A lone tyrosine, the only one in its chain, sits on a β-strand near the C-terminus of the antibiotic biosynthesis monooxygenase from Pseudomonas alcaligenes. That strand and the neighbouring helices formed the site for this antibody Fv. Every structure and outcome here was computed, with binding judged from predicted complexes rather than measured.

The target: MPQAIVGLVSCQAMRNQAATLEQRLVELQQRILTDAACQGCELLRQGEVWQLRGLWVSRQALEANLRLPHLQEMLGRLLGEGLVQRLELYQEASGFSRSSGG

The starting Fv: VH: QVQLVQSGAEVKKPGSSVKVSCKASGDVFPFSIFSWVRQAPGQGLEWMGGIIPISDKANYAPKFQDTVTITADKSTNTVYMEMRSLRSEDTAVYYCASYPLYYDEGDYSDPWGQGTLVTVSS VL: QSALTQPASVSGSPGQSITISCTGTSSDIGGYDFVSWYQQHPGKAPKLMIFDVSKRPSGVSNRFSGSKSGNTASLTISGLQVEDEADYYCSSEHDLIVVTVFGGGTKLTVL

Co-folded model of the target and the binder:
Amino acid sequence: MPQAIVGLVSCQAMRNQAATLEQRLVELQQRILTDAACQGCELLRQGEVWQLRGLWVSRQALEANLRLPHLQEMLGRLLGEGLVQRLELYQEASGFSRSSGG
Amino acid sequence: QVQLVQSGAEVKKPGSSVKVSCKASGDVFPFSIFSWVRQAPGQGLEWMGGIIPISDKANYAPKFQDTVTITADKSTNTVYMEMRSLRSEDTAVYYCASYPLYYDEGDYSDPWGQGTLVTVSS
Amino acid sequence: QSALTQPASVSGSPGQSITISCTGTSSDIGGYDFVSWYQQHPGKAPKLMIFDVSKRPSGVSNRFSGSKSGNTASLTISGLQVEDEADYYCSSEHDLIVVTVFGGGTKLTVL
Repeated sequence: MPQAIVGLVSCQAMRNQAATLEQRLVELQQRILTDAACQGCELLRQGEVWQLRGLWVSRQALEANLRLPHLQEMLGRLLGEGLVQRLELYQEASGFSRSSGG
Repeated sequence: QVQLVQSGAEVKKPGSSVKVSCKASGDVFPFSIFSWVRQAPGQGLEWMGGIIPISDKANYAPKFQDTVTITADKSTNTVYMEMRSLRSEDTAVYYCASYPLYYDEGDYSDPWGQGTLVTVSS
Repeated sequence: QSALTQPASVSGSPGQSITISCTGTSSDIGGYDFVSWYQQHPGKAPKLMIFDVSKRPSGVSNRFSGSKSGNTASLTISGLQVEDEADYYCSSEHDLIVVTVFGGGTKLTVL
């Protein structure tokens, strides 16, 4: 049974673009929440870094969402419109524990 | 986990053009930045430019702005660097390298291609 | 874009620790945590040893470590081995995620 994972979109805003970046990330958040495999998605800010933190039913579901044309277009626009200094897409490392002796 | 395989060595005359390919393995090609870096014999690494396939945005070092075109073909997972108006001082090994935008935490890598020797001589 | 400054060469004996410096400006190393270090043996492509100042990719020995202070990043190699003899380059992104600046390289000799 696939384990739930946390998927992250982490952005560092380009100078003078923080408000616009946040608006785009709210739009992206709302689009991500339309995916039935996304169990929740919150937008967090820590200094000059914003993160969309999504909870997904599986890694496969996260990756399927990332391959959707509209998701690629929205992420590509963050870079193409010059809104971000840094953009990273990653999942928290998931470990399959061999707790049964494994 | 991504491997980059470049096209083979080329011998060119001054004034001609060369187009070097860099084919990436993996389903996440659009989620990487690709750079082209050259190294003349006995010299250091020189960044020429790069491309972000997901946005189709390319950037160039000023020195190469007028002679280099970098493109990406997502259907073949291939990035290209074309250099025009070649001169003998453009003789170098040309590398492609990638910087992943999508990765597993703890499994990060920044692969380089094997390099493509371009020799420009009359 | 300014080049990053590295010493032309450094040397050490097997088992020692050595440090290679990489000095930039507040527009690159001083302003951002996007510093990488590459190892290059003769005739080979560069290999990433350190990214984001201090992080190691999979398969890179913990003998390699990175840090920065102000406008200067440092690569430290502990427990020096003969196979560490190579050229080492630092790099940094300058304001844009795609734009990269390299240092001039440092030749490490293991005596």

Antibody residues carry H: or L: for the heavy or light chain and are numbered sequentially along each; unprefixed residues belong to the target. Each design was made from the parent, the best design up to that point.

The starting Fv had no reliable pose, so L:Asp52 in CDR-L2 had no known contacts when L:D52W replaced it with a large aromatic. The design scored below the parent. Its placement was also uncertain, leaving no structural explanation.

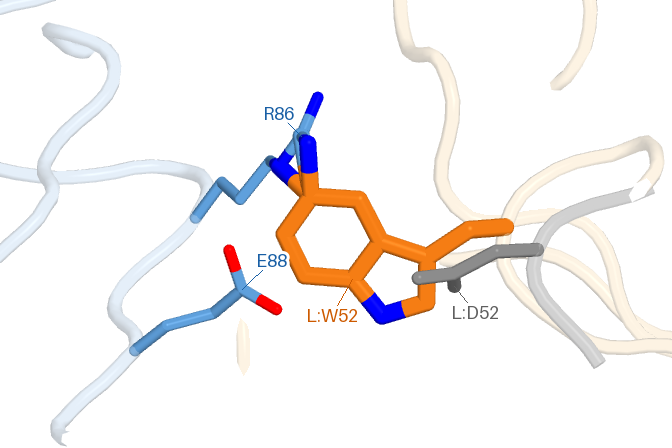
L:D52W near Arg86 and Glu88, with the old side chain gray, the new one orange and target residues blue. Here and below, any dashes link polar atoms that lie close in one sampled model; the description keeps to bonds found in a majority of the models.

H:L101A+H:D104L trimmed a leucine and removed a charge in CDR-H3, neither with an established partner. Predicted binding was weaker, and no convincing pose emerged.

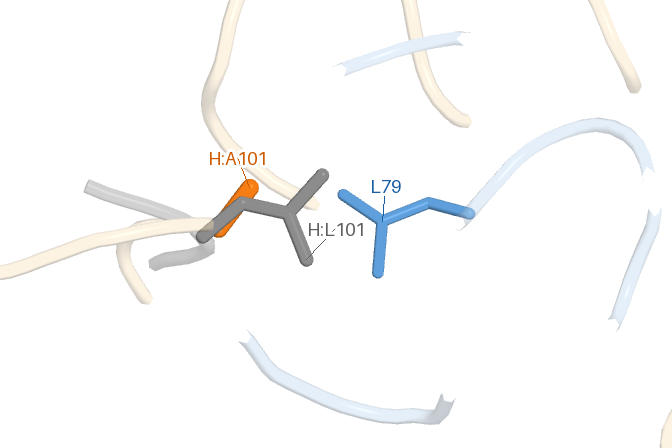
H:L101A near Leu79, with the old binder laid onto the new pose.

In CDR-H2, H:S55F put a ring in place of a small serine whose contacts were unknown. The modelled interaction weakened, with the antibody still unsettled on the target.

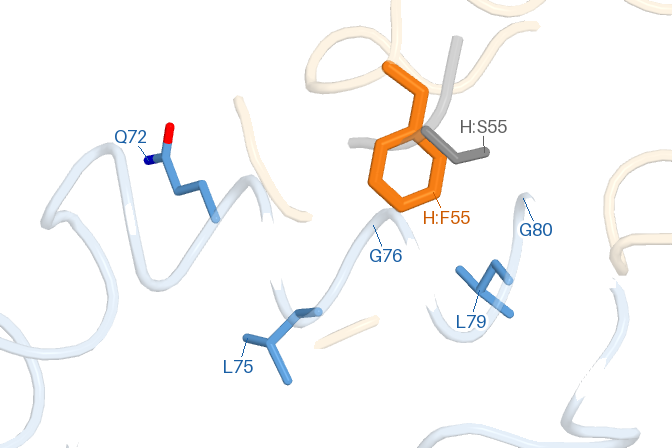
H:S55F near Gln72, Leu75, Gly76, Leu79 and Gly80.

Next door, H:I54H exchanged an isoleucine, likewise without defined contacts, for a more polar histidine. This scored below the parent and gave no pose worth interpreting.

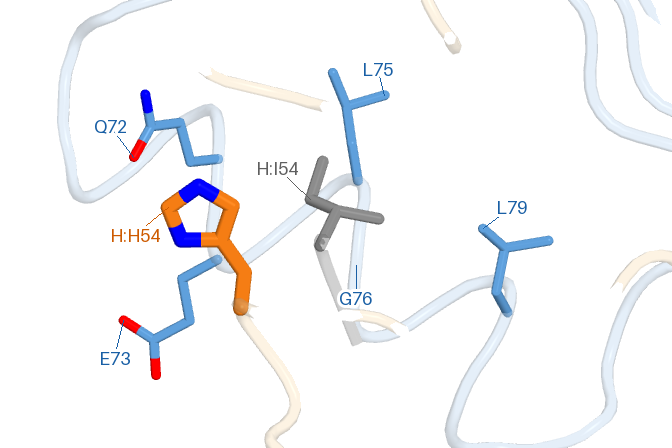
H:I54H near Gln72, Glu73, Leu75, Gly76 and Leu79.

H:D27N+H:F31H neutralized an acid and made a ring more polar in CDR-H1, where no partners could yet be assigned. Predicted binding fell, and the docking remained too uncertain to say why.

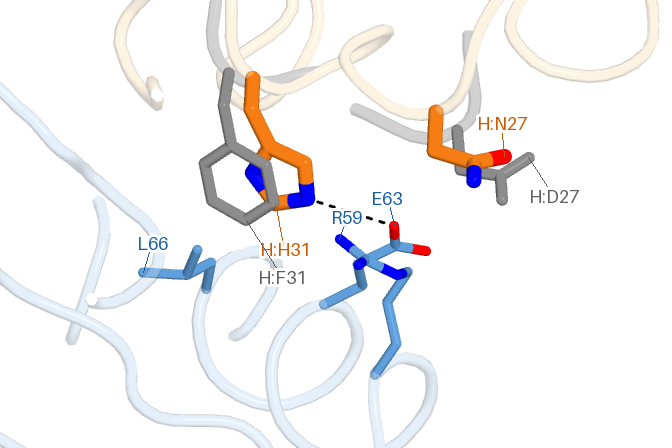
H:D27N+H:F31H near Arg59, Glu63 and Leu66, with the old binder laid onto the new pose.

H:K57M+H:Y102T removed a charge from CDR-H2 and a ring from CDR-H3, again without known contacts. The modelled interaction was weaker and the pose unresolved, so the starting Fv remained the parent.

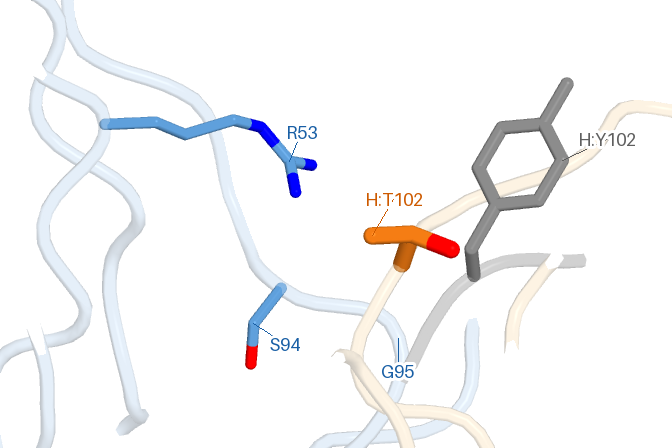
H:Y102T near Arg53, Ser94 and Gly95, with the old binder laid onto the new pose.

H:L101F+L:L96I changed a leucine in each CDR3, neither yet placed against the target. Predicted binding was stronger, and this design became the parent. It also had a defined pose: H:Phe101 lay against Leu79, Leu87 and Leu89 and formed a backbone hydrogen bond with Leu89, while L:Ile96 only grazed Met14. A broad nonpolar ring suits a leucine patch, making the phenylalanine the likelier contributor, although the mutations were not separated.

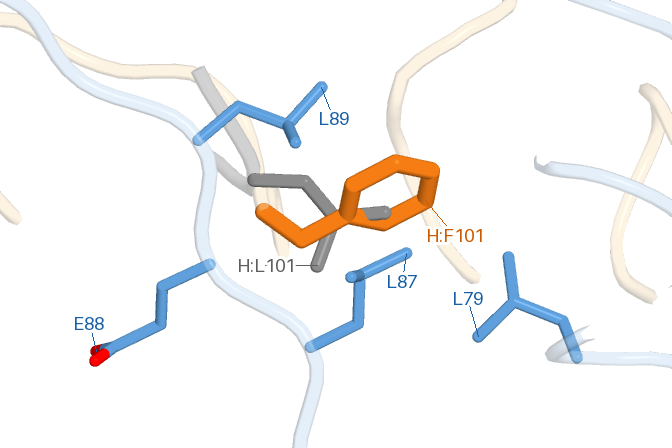
H:L101F with Leu79, Leu87, Glu88 and Leu89.

At the base of CDR-H3, H:Y99K replaced a tyrosine that had no consistent target contact. The design scored above the parent and was carried forward. The lysine made no lasting contact either, but H:Phe31 now reached Gln72. An indirect effect on the loops is possible; the contacts do not really explain the gain.

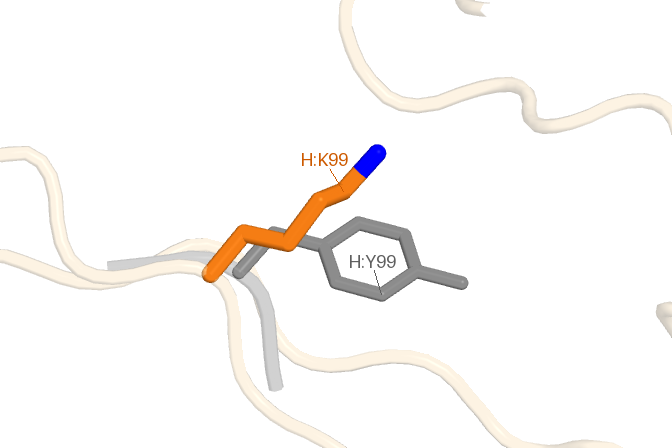
H:Y99K, with no target residue close enough to be drawn.

H:Y103D altered a CDR-H3 tyrosine that hydrogen-bonded to Glu88, rested against Glu88 and Tyr90, and paired its backbone with Leu89. The modelled interaction became much weaker, and the pose was no longer reliable. Aspartate probably cost the ring's packing while bringing a negative charge up to Glu88.

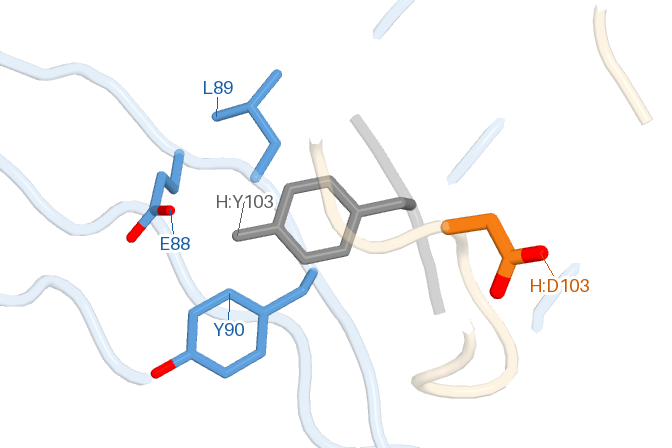
H:Y103D laid onto the parent's pose, beside Glu88, Leu89 and Tyr90.

H:V28F enlarged a CDR-H1 valine that did not consistently reach the target. Predicted binding strengthened, giving a new parent. The ring settled against Glu63, Leu66 and Arg67, apparently spanning a gap that valine could not; even charged residues offer carbon stems to pack against. Elsewhere, H:Phe31 picked up Leu75 and H:Glu105 picked up Tyr90, while H:Ile54 lost Leu79.

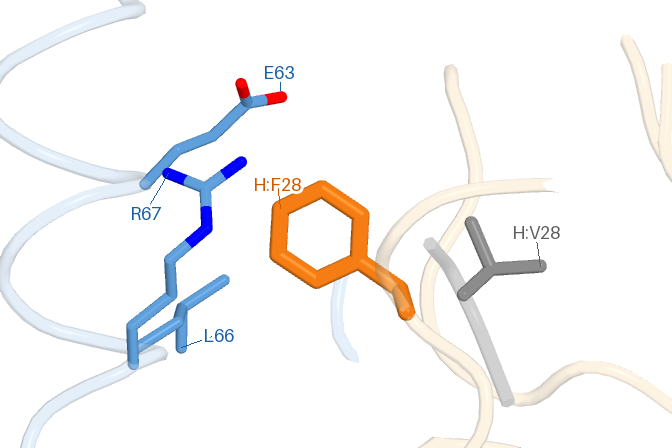
H:V28F with Glu63, Leu66 and Arg67.

H:S55R+L:F34L changed a serine lying against Gly76 and a CDR-L1 phenylalanine lying against Gln85 and Arg86. The design scored far below the parent. The arginine extended over Gly76, Leu79 and Gly80, but the leucine kept only Arg86, and L:Asp95 lost its salt bridge to Arg15. A charge against a nonpolar stretch of helix, the missing ring, or both could have been responsible.

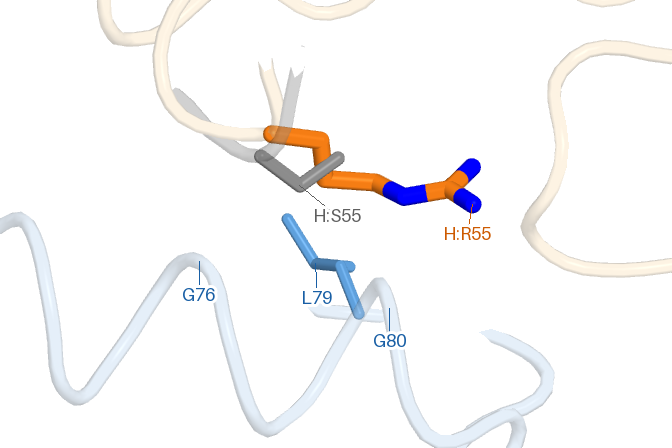
H:S55R with Gly76, Leu79 and Gly80.

H:F101Y+L:I96V added a hydroxyl to the ring on Leu79, Leu87 and Leu89, and shortened an isoleucine that by now had no stable contact. Predicted binding was much weaker, with no dependable pose. Leucine side chains offer a hydroxyl no hydrogen-bond partner, so suspicion falls on the tyrosine, though the valine cannot be excluded.

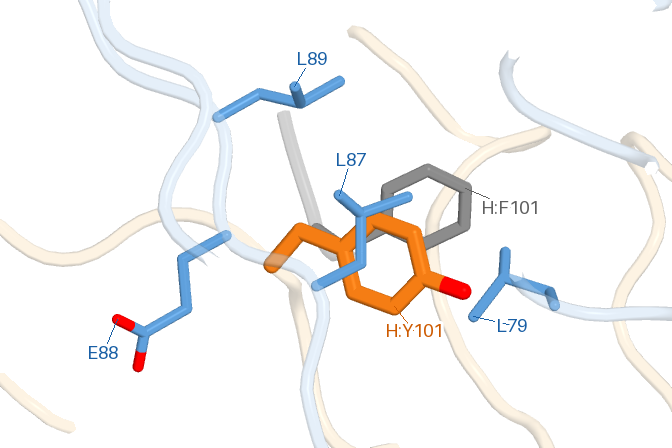
H:F101Y near Leu79, Leu87, Glu88 and Leu89.

In CDR-L3, L:E93D shortened a glutamate that brushed Gln85 and Arg86. The modelled interaction was essentially unchanged, and the parent was kept. The aspartate had no regular partner and the pose shifted: L:Ile96 gained Val84 and Gln85, while H:Ile52 left Leu79, L:His94 lost its hydrogen bond to the Gln85 backbone, and the Arg15 salt bridge disappeared. Gains and losses may have cancelled.

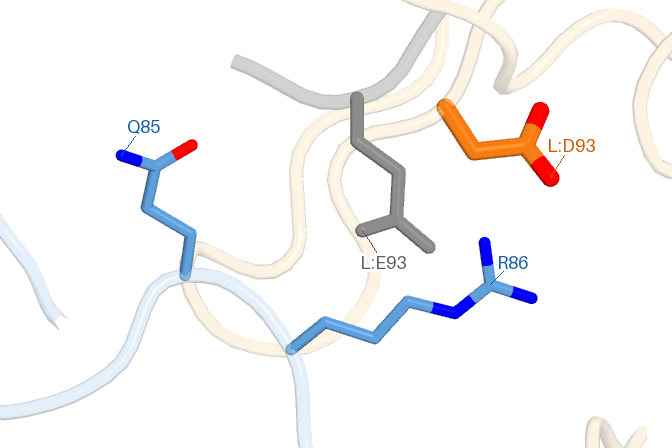
L:E93D near Gln85 and Arg86.

H:F31W+H:D104E enlarged a ring nestled among Leu66, Gln72, Leu75 and Leu89, and lengthened an aspartate salt-bridged to Arg59. This scored far below the parent. Yet the tryptophan kept those neighbours and added a hydrogen bond to the Leu66 backbone, the glutamate still paired with Arg59, and H:Ile54 regained Leu79. The only contact lost was the L:His94 bond to Gln85, which hardly accounts for such a drop. Crowding by either larger side chain is one guess.

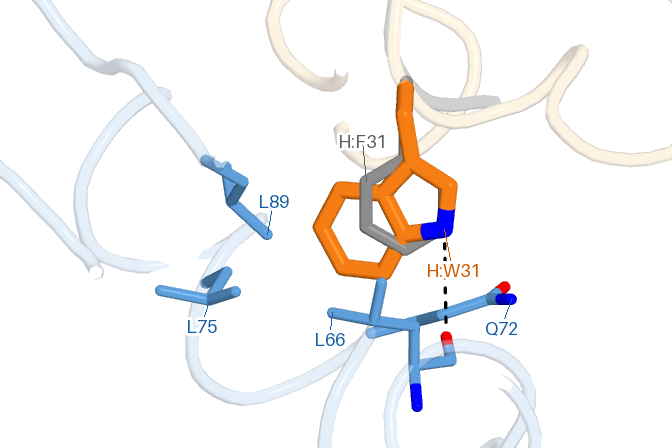
H:F31W with Leu66, Gln72, Leu75 and Leu89.

H:F101N+L:F34V replaced the ring on the leucine patch and the ring on Gln85 and Arg86. The modelled interaction weakened sharply, and the pose became uncertain. A small polar amide is a poor match for leucines and valine covers less surface than phenylalanine, so either could have contributed.

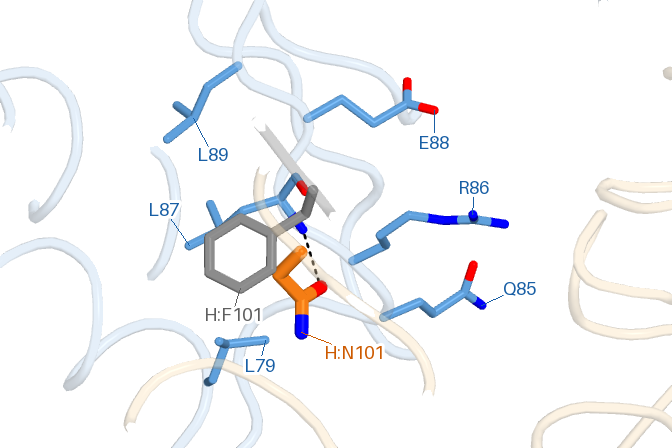
H:F101N near Leu79, Leu87 and Leu89, with Gln85, Arg86 and Glu88 also drawn.

H:Y102R changed a tyrosine that hydrogen-bonded to Glu63 and Gln91 and packed against Glu63, Leu66 and Leu89. Predicted binding was far weaker, and no trustworthy pose remained. Although arginine might pair with Glu63, it presumably could not replace a rigid ring against the leucines, and nearby Arg59 may have repelled it.

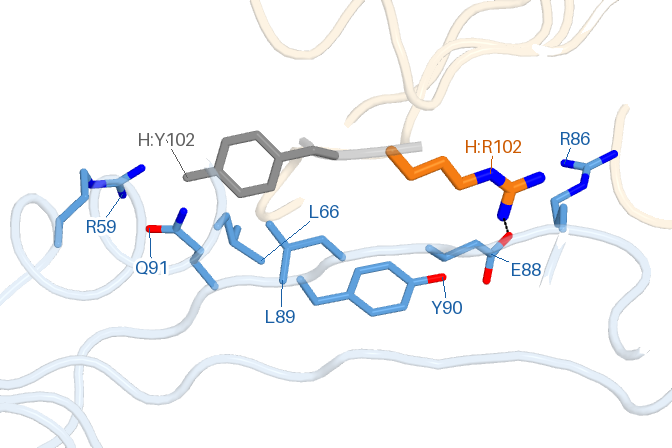
H:Y102R near Arg59, Leu66, Leu89 and Gln91.

L:E93Q+L:D95T removed two CDR-L3 acids, the glutamate skimming Gln85 and Arg86 and the aspartate salt-bridged to Arg15. The modelled interaction got stronger, and both mutations were kept. L:Gln93 hydrogen-bonded to the Gln85 backbone as L:His94 let go of it, while L:Thr95 made only slight contact with Met14. An amide can donate a hydrogen bond where a carboxylate cannot, which may have helped. Whichever mutation mattered more, the Arg15 salt bridge was dispensable here.

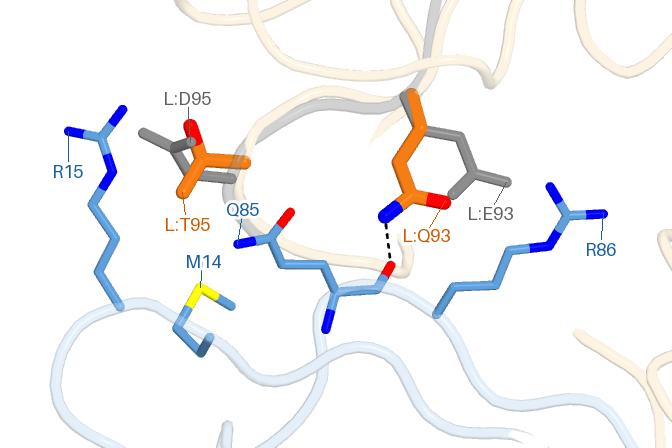
L:E93Q+L:D95T with Met14, Arg15, Gln85 and Arg86.

That design was the best overall, carrying H:V28F+H:Y99K+H:L101F+L:E93Q+L:D95T+L:L96I. Its predicted binding was far stronger than that of the starting Fv, and its interface was modelled with confidence.

The final Fv: VH: QVQLVQSGAEVKKPGSSVKVSCKASGDFFPFSIFSWVRQAPGQGLEWMGGIIPISDKANYAPKFQDTVTITADKSTNTVYMEMRSLRSEDTAVYYCASKPFYYDEGDYSDPWGQGTLVTVSS VL: QSALTQPASVSGSPGQSITISCTGTSSDIGGYDFVSWYQQHPGKAPKLMIFDVSKRPSGVSNRFSGSKSGNTASLTISGLQVEDEADYYCSSQHTIIVVTVFGGGTKLTVL

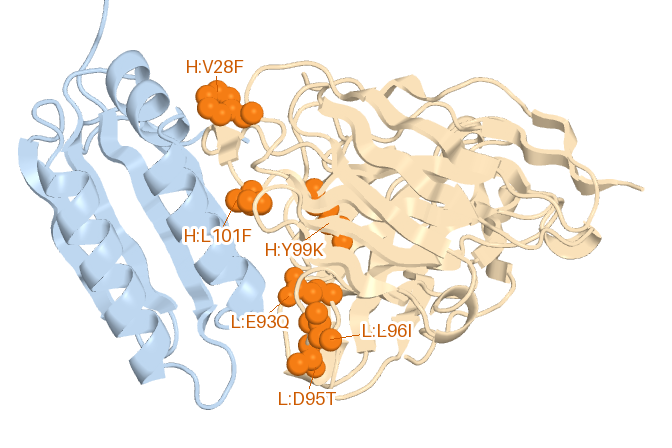
The final complex, with the target pale blue, the binder pale orange and side chains that differ from the start as orange spheres.

Taken together, the predictions favored an aromatic CDR-H3 running along the target's strand, with backbone hydrogen bonds to Leu89 and Gln91. The patch of Leu79, Leu87 and Leu89 suited a nonpolar ring at H:101. Tyrosines at H:102 and H:103 combined packing with hydrogen bonds, the former to Glu63 and Gln91 and the latter to Glu88, beside Tyr90. On the helices, phenylalanines at H:28 and H:31 covered the surface around Leu66, while H:Ile52, H:Ile54 and H:Ser55 lined the stretch from Gln72 to Leu79.

Around that core, the favored design set acids against arginines: H:Asp27 with Arg67, H:Asp104 with Arg59, and L:Asp52 with Arg86, though this last acid also sat near the like charge of Glu88. Gln85 and Arg86 took packing from L:Phe34 and L:Ile97, and the Gln85 backbone accepted a neutral partner at L:93.

The predictions argued most clearly against swapping either of those tyrosines for the charged residues tried. From paired mutations, they also cautioned against polar groups at H:101, smaller side chains at L:34, and extra bulk at H:31, H:55 or H:104, even where it added contacts.